# Minibinder variants against the Doc toxin

The target is the bacterial death on curing protein, Doc toxin.

Target sequence: MNIVIAKLAQQEFNDSKEFYEIEQSGLGFRFEKEIENSLLRIKQFPNTWPIELGDVRHYFVHKFPYKILYSVQDDIILILAFAHQHRKPYYWIERINQKEE

Starting binder sequence: GSEDELKDFDVLVVLKVKDEADAKKYVKRAIELAKERGVLDDGITENDEEYVQAMLGESDTDGKLYVYIQIFPSNNKTEAEVDELEEEVDALGQ

The predicted pose of the binder on its target:
């Protein structure tokens, strides 16, 4: 099953990685590695992680205060957000219908 | 006060289990260890979702049953202290 990352989620990842690298040299790399590990676990267990809303699930990232919002749609895993845990609930909800990308 | 945004040091362990009862046993043991090490306050249980996330699932790759255990500290702990607890919890499945 292939992973597809929504454009706004990709931007969030890039911004978060840069934030961590500015805070401490090498920390952005560690963040990236934990995200990669998280995506592998989502790919291995696509239906195990808790439902956040509707058919959207969340995965809490190891070591970092982030969660990954995703949905399984046919043969793809759509990554909707790399969300800091303290962001407004459901700020990503309009991305569910992102067919304009 | 400074925000410790960079200190979300959690325990994350994935253990192969026989059934749900086996999974609950590991979750209970992980919480007991976390309390013993001062990572969790004594009043915290598996129902405190802010601190304890436990999920039972079947792997798509091998069809076997696994428990995912994630513990977020309720007390200030260093990364090294949390990593030591993680190693102890991981060892429960050996």
């Amino acid at each position: 099953m292939n992973i597809v990352i929504a454009k706004l989620a990709q931007q969030e990842f890039n911004d978060s990685k840069e934030f961590y690298e500015i805070e401490q040299s090498g920390l952005g790399f560690r963040f990236e590695k934990e995200i990669e590990n998280s995506l592998l676990r989502i790919k291995q267990f696509p239906n195990t992680w808790p439902i956040e809303l509707g058919d959207v699930r969340h995965y809490f990232v190891h070591k970092f205060p982030y969660k990954i919002l995703y949905s399984v749609q046919d043969d793809i895993i759509l990554i909707l957000a790399f969300a800091h845990q303290h962001r407004k609930p459901y700020y990503w909800i309009e991305r569910i219908n992102q067919k304009e990308e | 006060g400074s925000e410790d945004e960079l200190k979300d040091f959690d325990v994350l362990v994935v253990l192969k289990v026989k059934d749900e009862a086996d999974a609950k046993k590991y979750v209970k043991r992980a919480i007991e260890l976390a309390k013993e090490r001062g990572v969790l306050d004594d009043g915290i249980t598996e129902n405190d979702e802010e601190y304890v996330q436990a999920m039972l699932g079947e792997s798509d790759t091998d069809g076997k049953l696994y428990v995912y255990i994630q513990i977020f500290p309720s007390n200030n702990k260093t990364e090294a202290e949390v990593d030591e607890l993680e190693e102890e919890v991981d060892a429960l499945g050996q």

All structures and outcomes here are computational predictions, untested by experiment.

## The binder's strands and N-terminal loop

Step 1 changes binder tyrosine 68 to tryptophan and glutamate 79 to glutamine. Computed binding goes down, so the starting design remains the baseline. Originally, Tyr68 on strand 3 rests against target Trp49 and Tyr59, while Glu79 on helix 2 forms a salt bridge with target Lys63. The variant cannot be placed reliably on the target, and neither edit can be blamed alone.

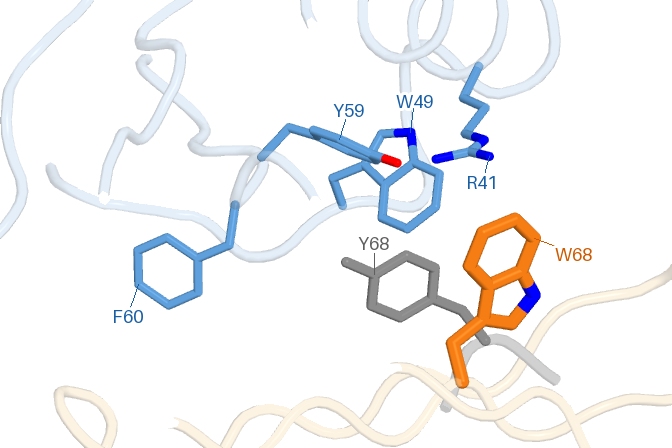
Tyrosine 68 (gray) to tryptophan (orange), with target Arg41, Trp49, Tyr59 and Phe60 in blue. Throughout, dashed lines are the polar contacts of just the one model drawn; the text follows the consensus of the predictions, so the two can differ.

Step 2 changes aspartate 8 to arginine in the binder's N-terminal loop. Computed binding goes up, and the edit is kept. Like aspartate, arginine lies against target Phe64 and Pro65, but it adds hydrogen bonds to the backbone of target Val61 and Phe64, and its main chain bonds with that of target Lys63. A longer side chain without negative charge probably suits this patch of nonpolar groups and exposed backbone.

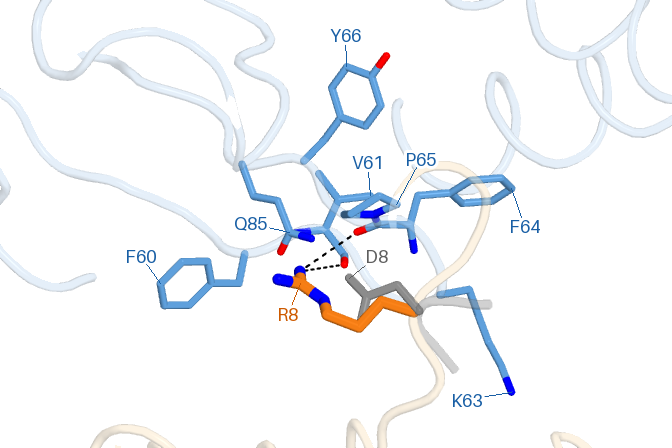
Aspartate 8 to arginine, with target Val61, Lys63, Phe64 and Pro65.

Step 3 changes glutamate 5 to aspartate and arginine 8 to tryptophan in the same loop. Computed binding holds level, and neither edit is kept. Glu5 hydrogen bonds to target His86, which the shorter Asp5 only grazes. Trp8 loses arginine's side-chain hydrogen bonds but keeps the main-chain bond and covers target Lys63, Phe64, Pro65 and Gln85, which may compensate.

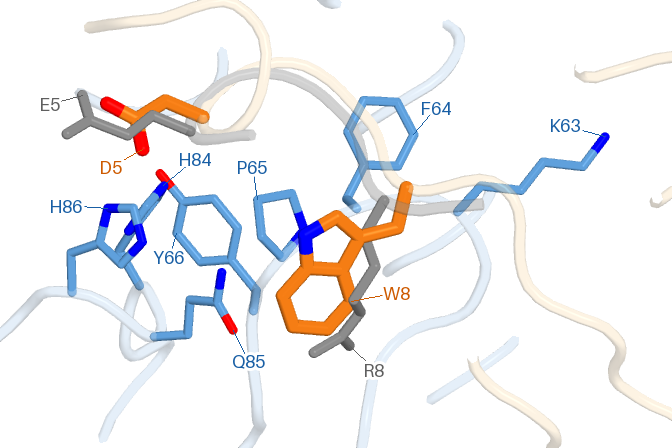
Arginine 8 to tryptophan and glutamate 5 to aspartate, with target Lys63, Phe64, Pro65 and His86.

With leucine 12 to tyrosine on binder strand 1, step 4 sends computed binding down, so leucine stays. Leu12 touches target His62, while tyrosine also reaches target Arg41 and hydrogen bonds to target Tyr59. However, binder Asp60 loses its contacts with target Gln44 and Pro46, suggesting that the larger ring shifts how the binder sits.

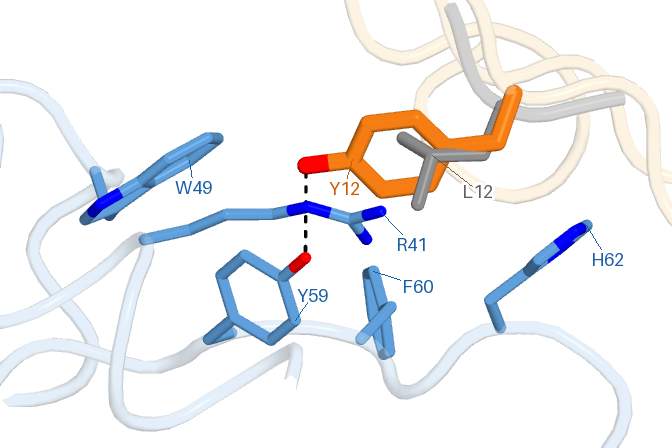
Leucine 12 to tyrosine, with target Arg41, Tyr59 and His62.

## Around target Gln44

Step 5 changes aspartate 60 to asparagine in the loop after binder strand 2. Computed binding goes up, making this the baseline. Both residues bond to target Gln44 through the main chain. Asparagine trades packing against target Pro46 for Gln44 and adds a hydrogen bond to the backbone of target Lys43, while binder Ser59 also meets Gln44. Removing a negative charge near backbone carbonyls may explain the gain.

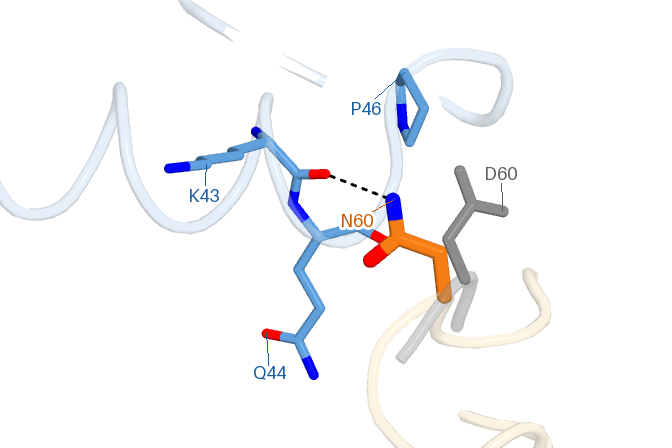
Aspartate 60 to asparagine, with target Lys43, Gln44 and Pro46.

Step 6, glutamate 58 to tyrosine on binder strand 2, leaves computed binding about the same and is not kept. Either side chain only brushes target Gln44 and Phe45, so its chemistry probably matters little. A backbone hydrogen bond between binder Glu5 and target His84 disappears without evident cost.

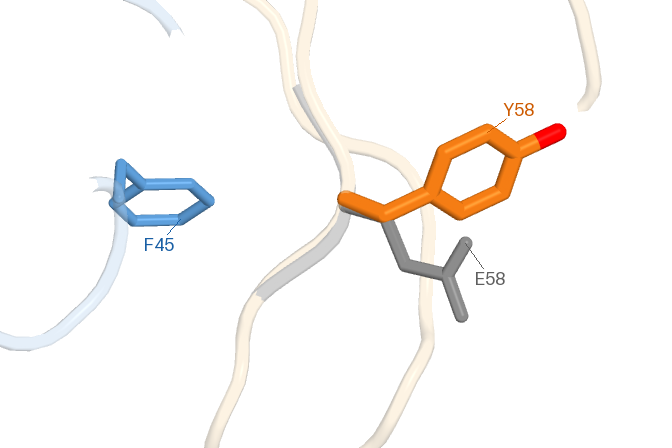
Glutamate 58 to tyrosine, with target Phe45.

Step 7 changes binder asparagine 60 to aspartate and, on strand 3, glutamine 70 to tyrosine. Computed binding goes down sharply, and the baseline stands. Asp60 touches target Pro46 but loses the bonds to target Lys43 and Gln44, and binder Ser59 and Glu5 also lose contacts. Tyr70 preserves glutamine's hydrogen bond to the backbone of target Phe60 and adds packing there. Step 5 suggests that aspartate contributes to the drop, but tyrosine's share is unknown.

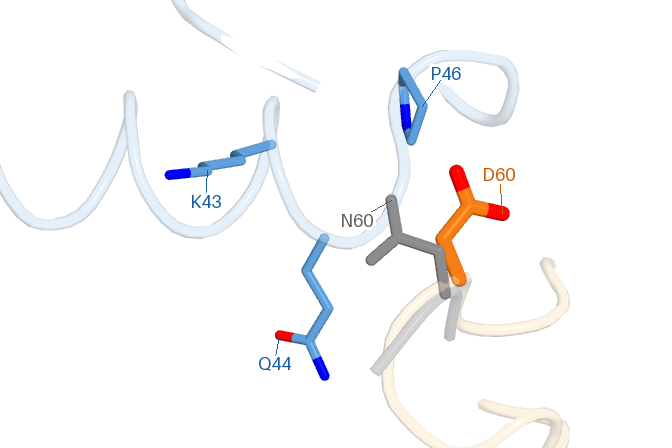
Asparagine 60 to aspartate, with target Lys43, Gln44 and Pro46.

## Binder helix 2 and target Lys63

In step 8, binder glutamate 79 to tryptophan, computed binding is essentially unchanged, and glutamate stays. Tryptophan leans on target Lys63 in place of a salt bridge, and binder Asp83 loses its bridge to that lysine too. The packing may offset these losses, or the bridges may contribute little.

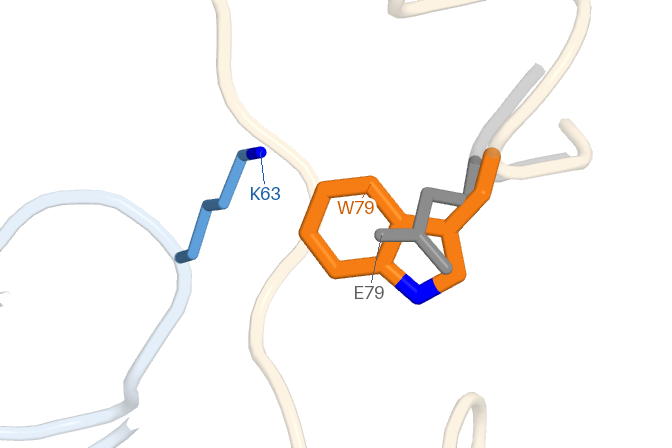
Glutamate 79 to tryptophan, with target Lys63.

Step 9 changes binder aspartate 83 to glycine. Computed binding again holds steady, and the edit is set aside. Glycine makes no lasting contact, and neither binder position 79 nor 83 now pairs with target Lys63. These salt bridges appear dispensable, perhaps because water competes for the charges.

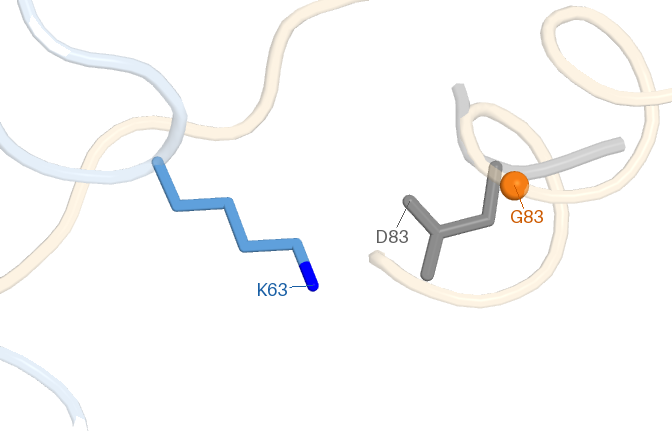
Aspartate 83 to glycine, with target Lys63.

## The target surface from Lys43 to Pro50

Step 10, binder asparagine 60 to valine, barely moves computed binding, so asparagine remains. Valine loses the bond to target Lys43, keeps the main-chain bond to target Gln44, and sits against Gln44 and Pro46. Binder Arg8 also loses contacts with target Val61 and Phe64. Since valine matches asparagine, the absence of negative charge probably matters more than the Lys43 bond.

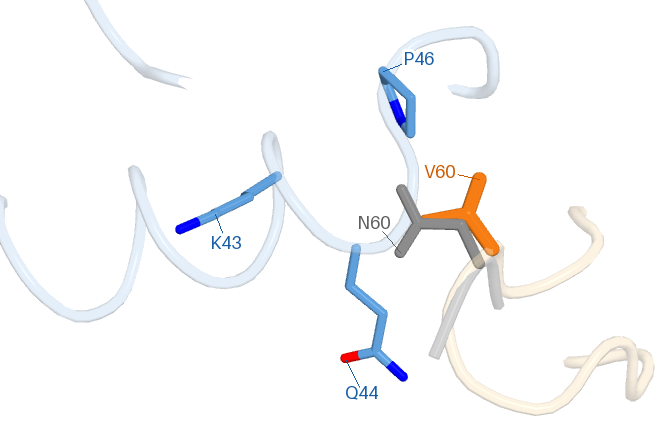
Asparagine 60 to valine, with target Lys43, Gln44 and Pro46.

Step 11 changes valine 14 to leucine on binder strand 1 and methionine 55 to tyrosine on strand 2. Computed binding goes up by a large margin, and both edits join the baseline. Val14 has no consistent partner, whereas the longer Leu14 reaches target Phe45. Met55 contacts target Thr48 and Pro50, while Tyr55 lies against target Trp49 and Pro50. Elsewhere, binder Arg8 and Tyr68 gain hydrogen bonds to target Gln85 and Tyr59, respectively, and binder Leu12 meets target Arg41. Fuller coverage of the hydrophobic loop is a plausible cause, though neither edit is tested alone.

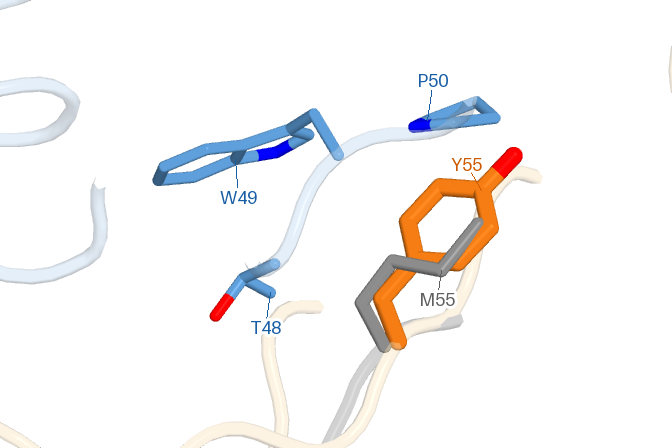
Methionine 55 to tyrosine, with target Thr48, Trp49 and Pro50.

After step 12, glycine 57 to tyrosine on binder strand 2, computed binding goes down steeply, and glycine is retained. Glycine only skims target Phe45 and Thr48. Tyrosine presses on Phe45, but binder Leu14 loses that same partner, and binder Ser59 and Glu5 lose contacts with target Gln44 and His86. Although binder Tyr55 now reaches Thr48, the added ring seems to crowd a closely fitted patch.

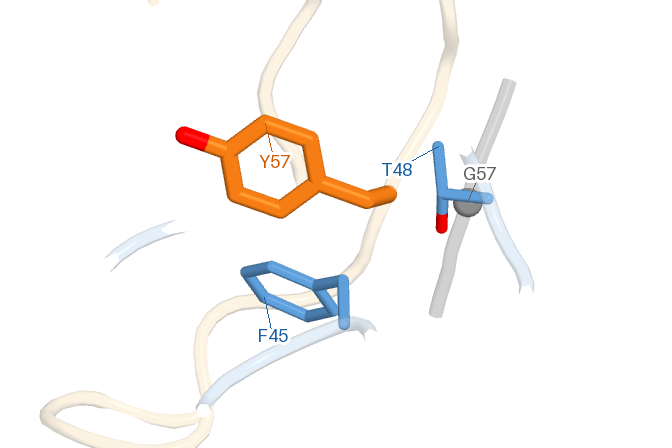
Glycine 57 to tyrosine, with target Phe45 and Thr48.

## The target strand at Tyr59 and the flanking loops

Step 13 changes binder tyrosine 68 to serine. Computed binding stays roughly level, and the baseline keeps tyrosine. Serine still touches target Trp49 but gives up the packing and hydrogen bond with target Tyr59, and binder Leu12 parts from target Arg41. An aromatic ring is apparently unnecessary here.

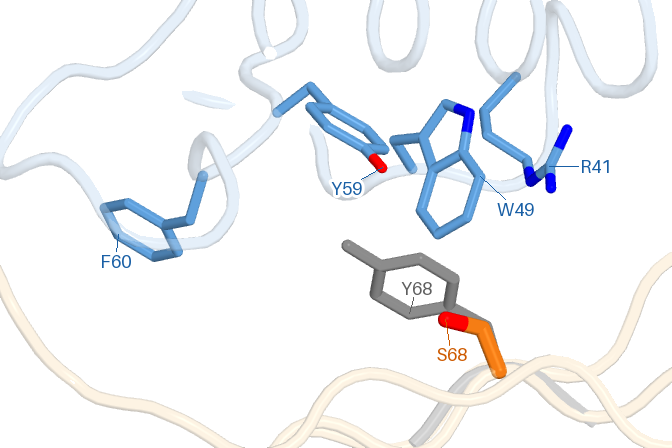
Tyrosine 68 to serine, with target Arg41, Trp49 and Tyr59.

Step 14 combines binder asparagine 60 to tryptophan with glutamate 86 to threonine on helix 2. Computed binding goes down, and both are dropped. Trp60 keeps the main-chain bond to target Gln44 and contacts target Met1 and Pro46, but loses the Lys43 bond. The shorter Thr86 loses glutamate's hydrogen bond to target His62. Either that loss or the bulk at position 60 could be responsible.

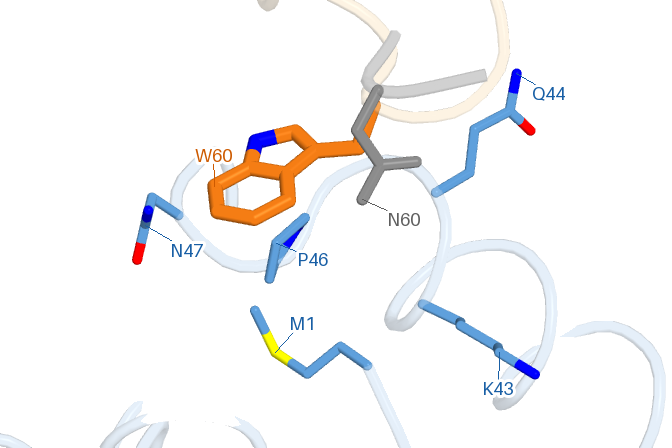
Asparagine 60 to tryptophan, with target Met1, Lys43, Gln44 and Pro46.

Step 15, glutamine 53 to isoleucine on binder strand 2, takes computed binding far down and is discarded. Both side chains rest on target Phe60. Binder Tyr68 loses its hydrogen bond to target Tyr59, but step 13 tolerates that loss, so the contacts do not explain this result.

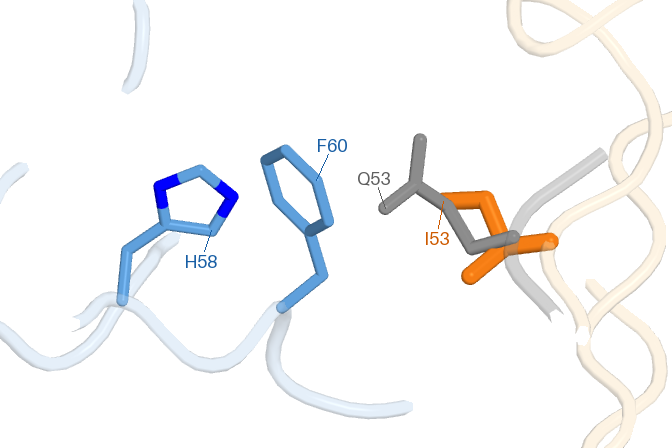
Glutamine 53 to isoleucine, with target His58 and Phe60.

Step 16 changes lysine 7 to leucine in the binder's N-terminal loop and tyrosine 68 to lysine on strand 3. Computed binding goes up, and both edits are kept. Lys7 contacts target Leu27 and Phe64 but holds its positive charge near target Arg30. Leu7 keeps the Phe64 contact without that repulsion. Lys68 still lies along target Trp49 and Tyr59, without the hydrogen bond, while binder Leu12 and Ser59 release target Arg41 and Gln44. Relief of the repulsion may explain the gain, but the edits' effects cannot be separated.

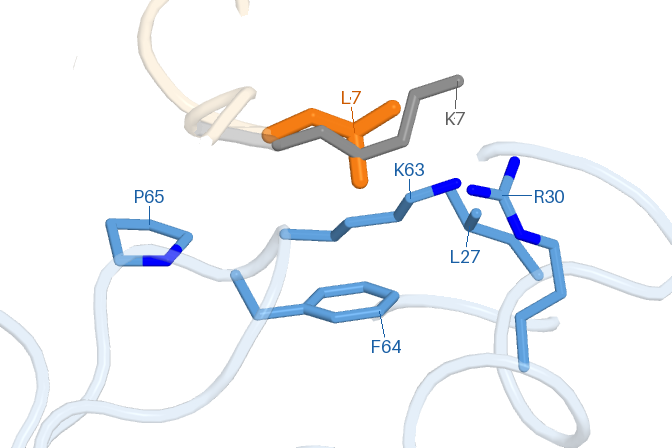
Lysine 7 to leucine, with target Leu27, Arg30 and Phe64.

## The whole interface

The best design comes from step 16 and carries Leu7, Arg8, Leu14, Tyr55, Asn60 and Lys68. Its computed binding is far above that of the start, and its interface is predicted with confidence.

Final binder sequence: GSEDELLRFDVLVLLKVKDEADAKKYVKRAIELAKERGVLDDGITENDEEYVQAYLGESNTDGKLYVKIQIFPSNNKTEAEVDELEEEVDALGQ

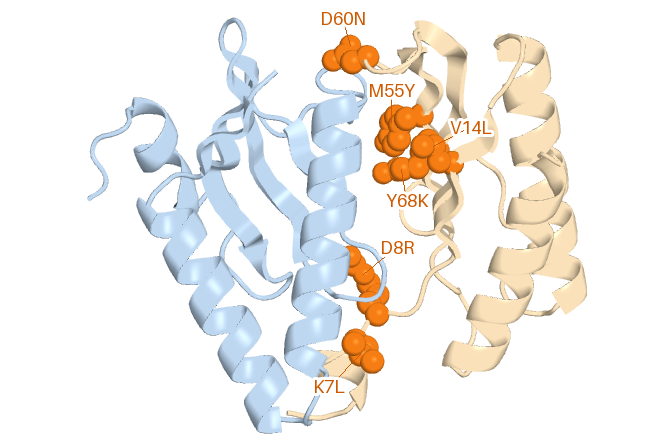
The final complex, with the target pale blue, the binder pale orange and the side chains that differ from the start as orange spheres.

The predictions favor covering the target's hydrophobic loop with binder Leu14 against Phe45 and binder Tyr55 against Trp49 and Pro50, a pair tested only together. At binder position 8, they favor a large, nonacidic side chain such as arginine, and at 60 a compact neutral one such as asparagine or valine. Nonpolar Leu7 is favored in combination with Lys68.

The favored binder also keeps Leu12, Gln53 and the tiny Gly57. Its Gln70 and Glu86 hydrogen bond to target Phe60 and His62, though neither is tested alone. Among unedited binder residues, Leu6 covers target Phe19 and Tyr20, Asp10 bonds to target His62 and Lys63, and Tyr66 and Phe72 cover target Phe45 and Phe60. Binder positions 58, 79 and 83 appear tolerant.

The predictions argue against aspartate at binder positions 8 and 60, tyrosine at 12 and 57, isoleucine at 53, and possibly positive charge near target Arg30. Added bulk fares poorly where its new contacts come at the expense of the existing fit.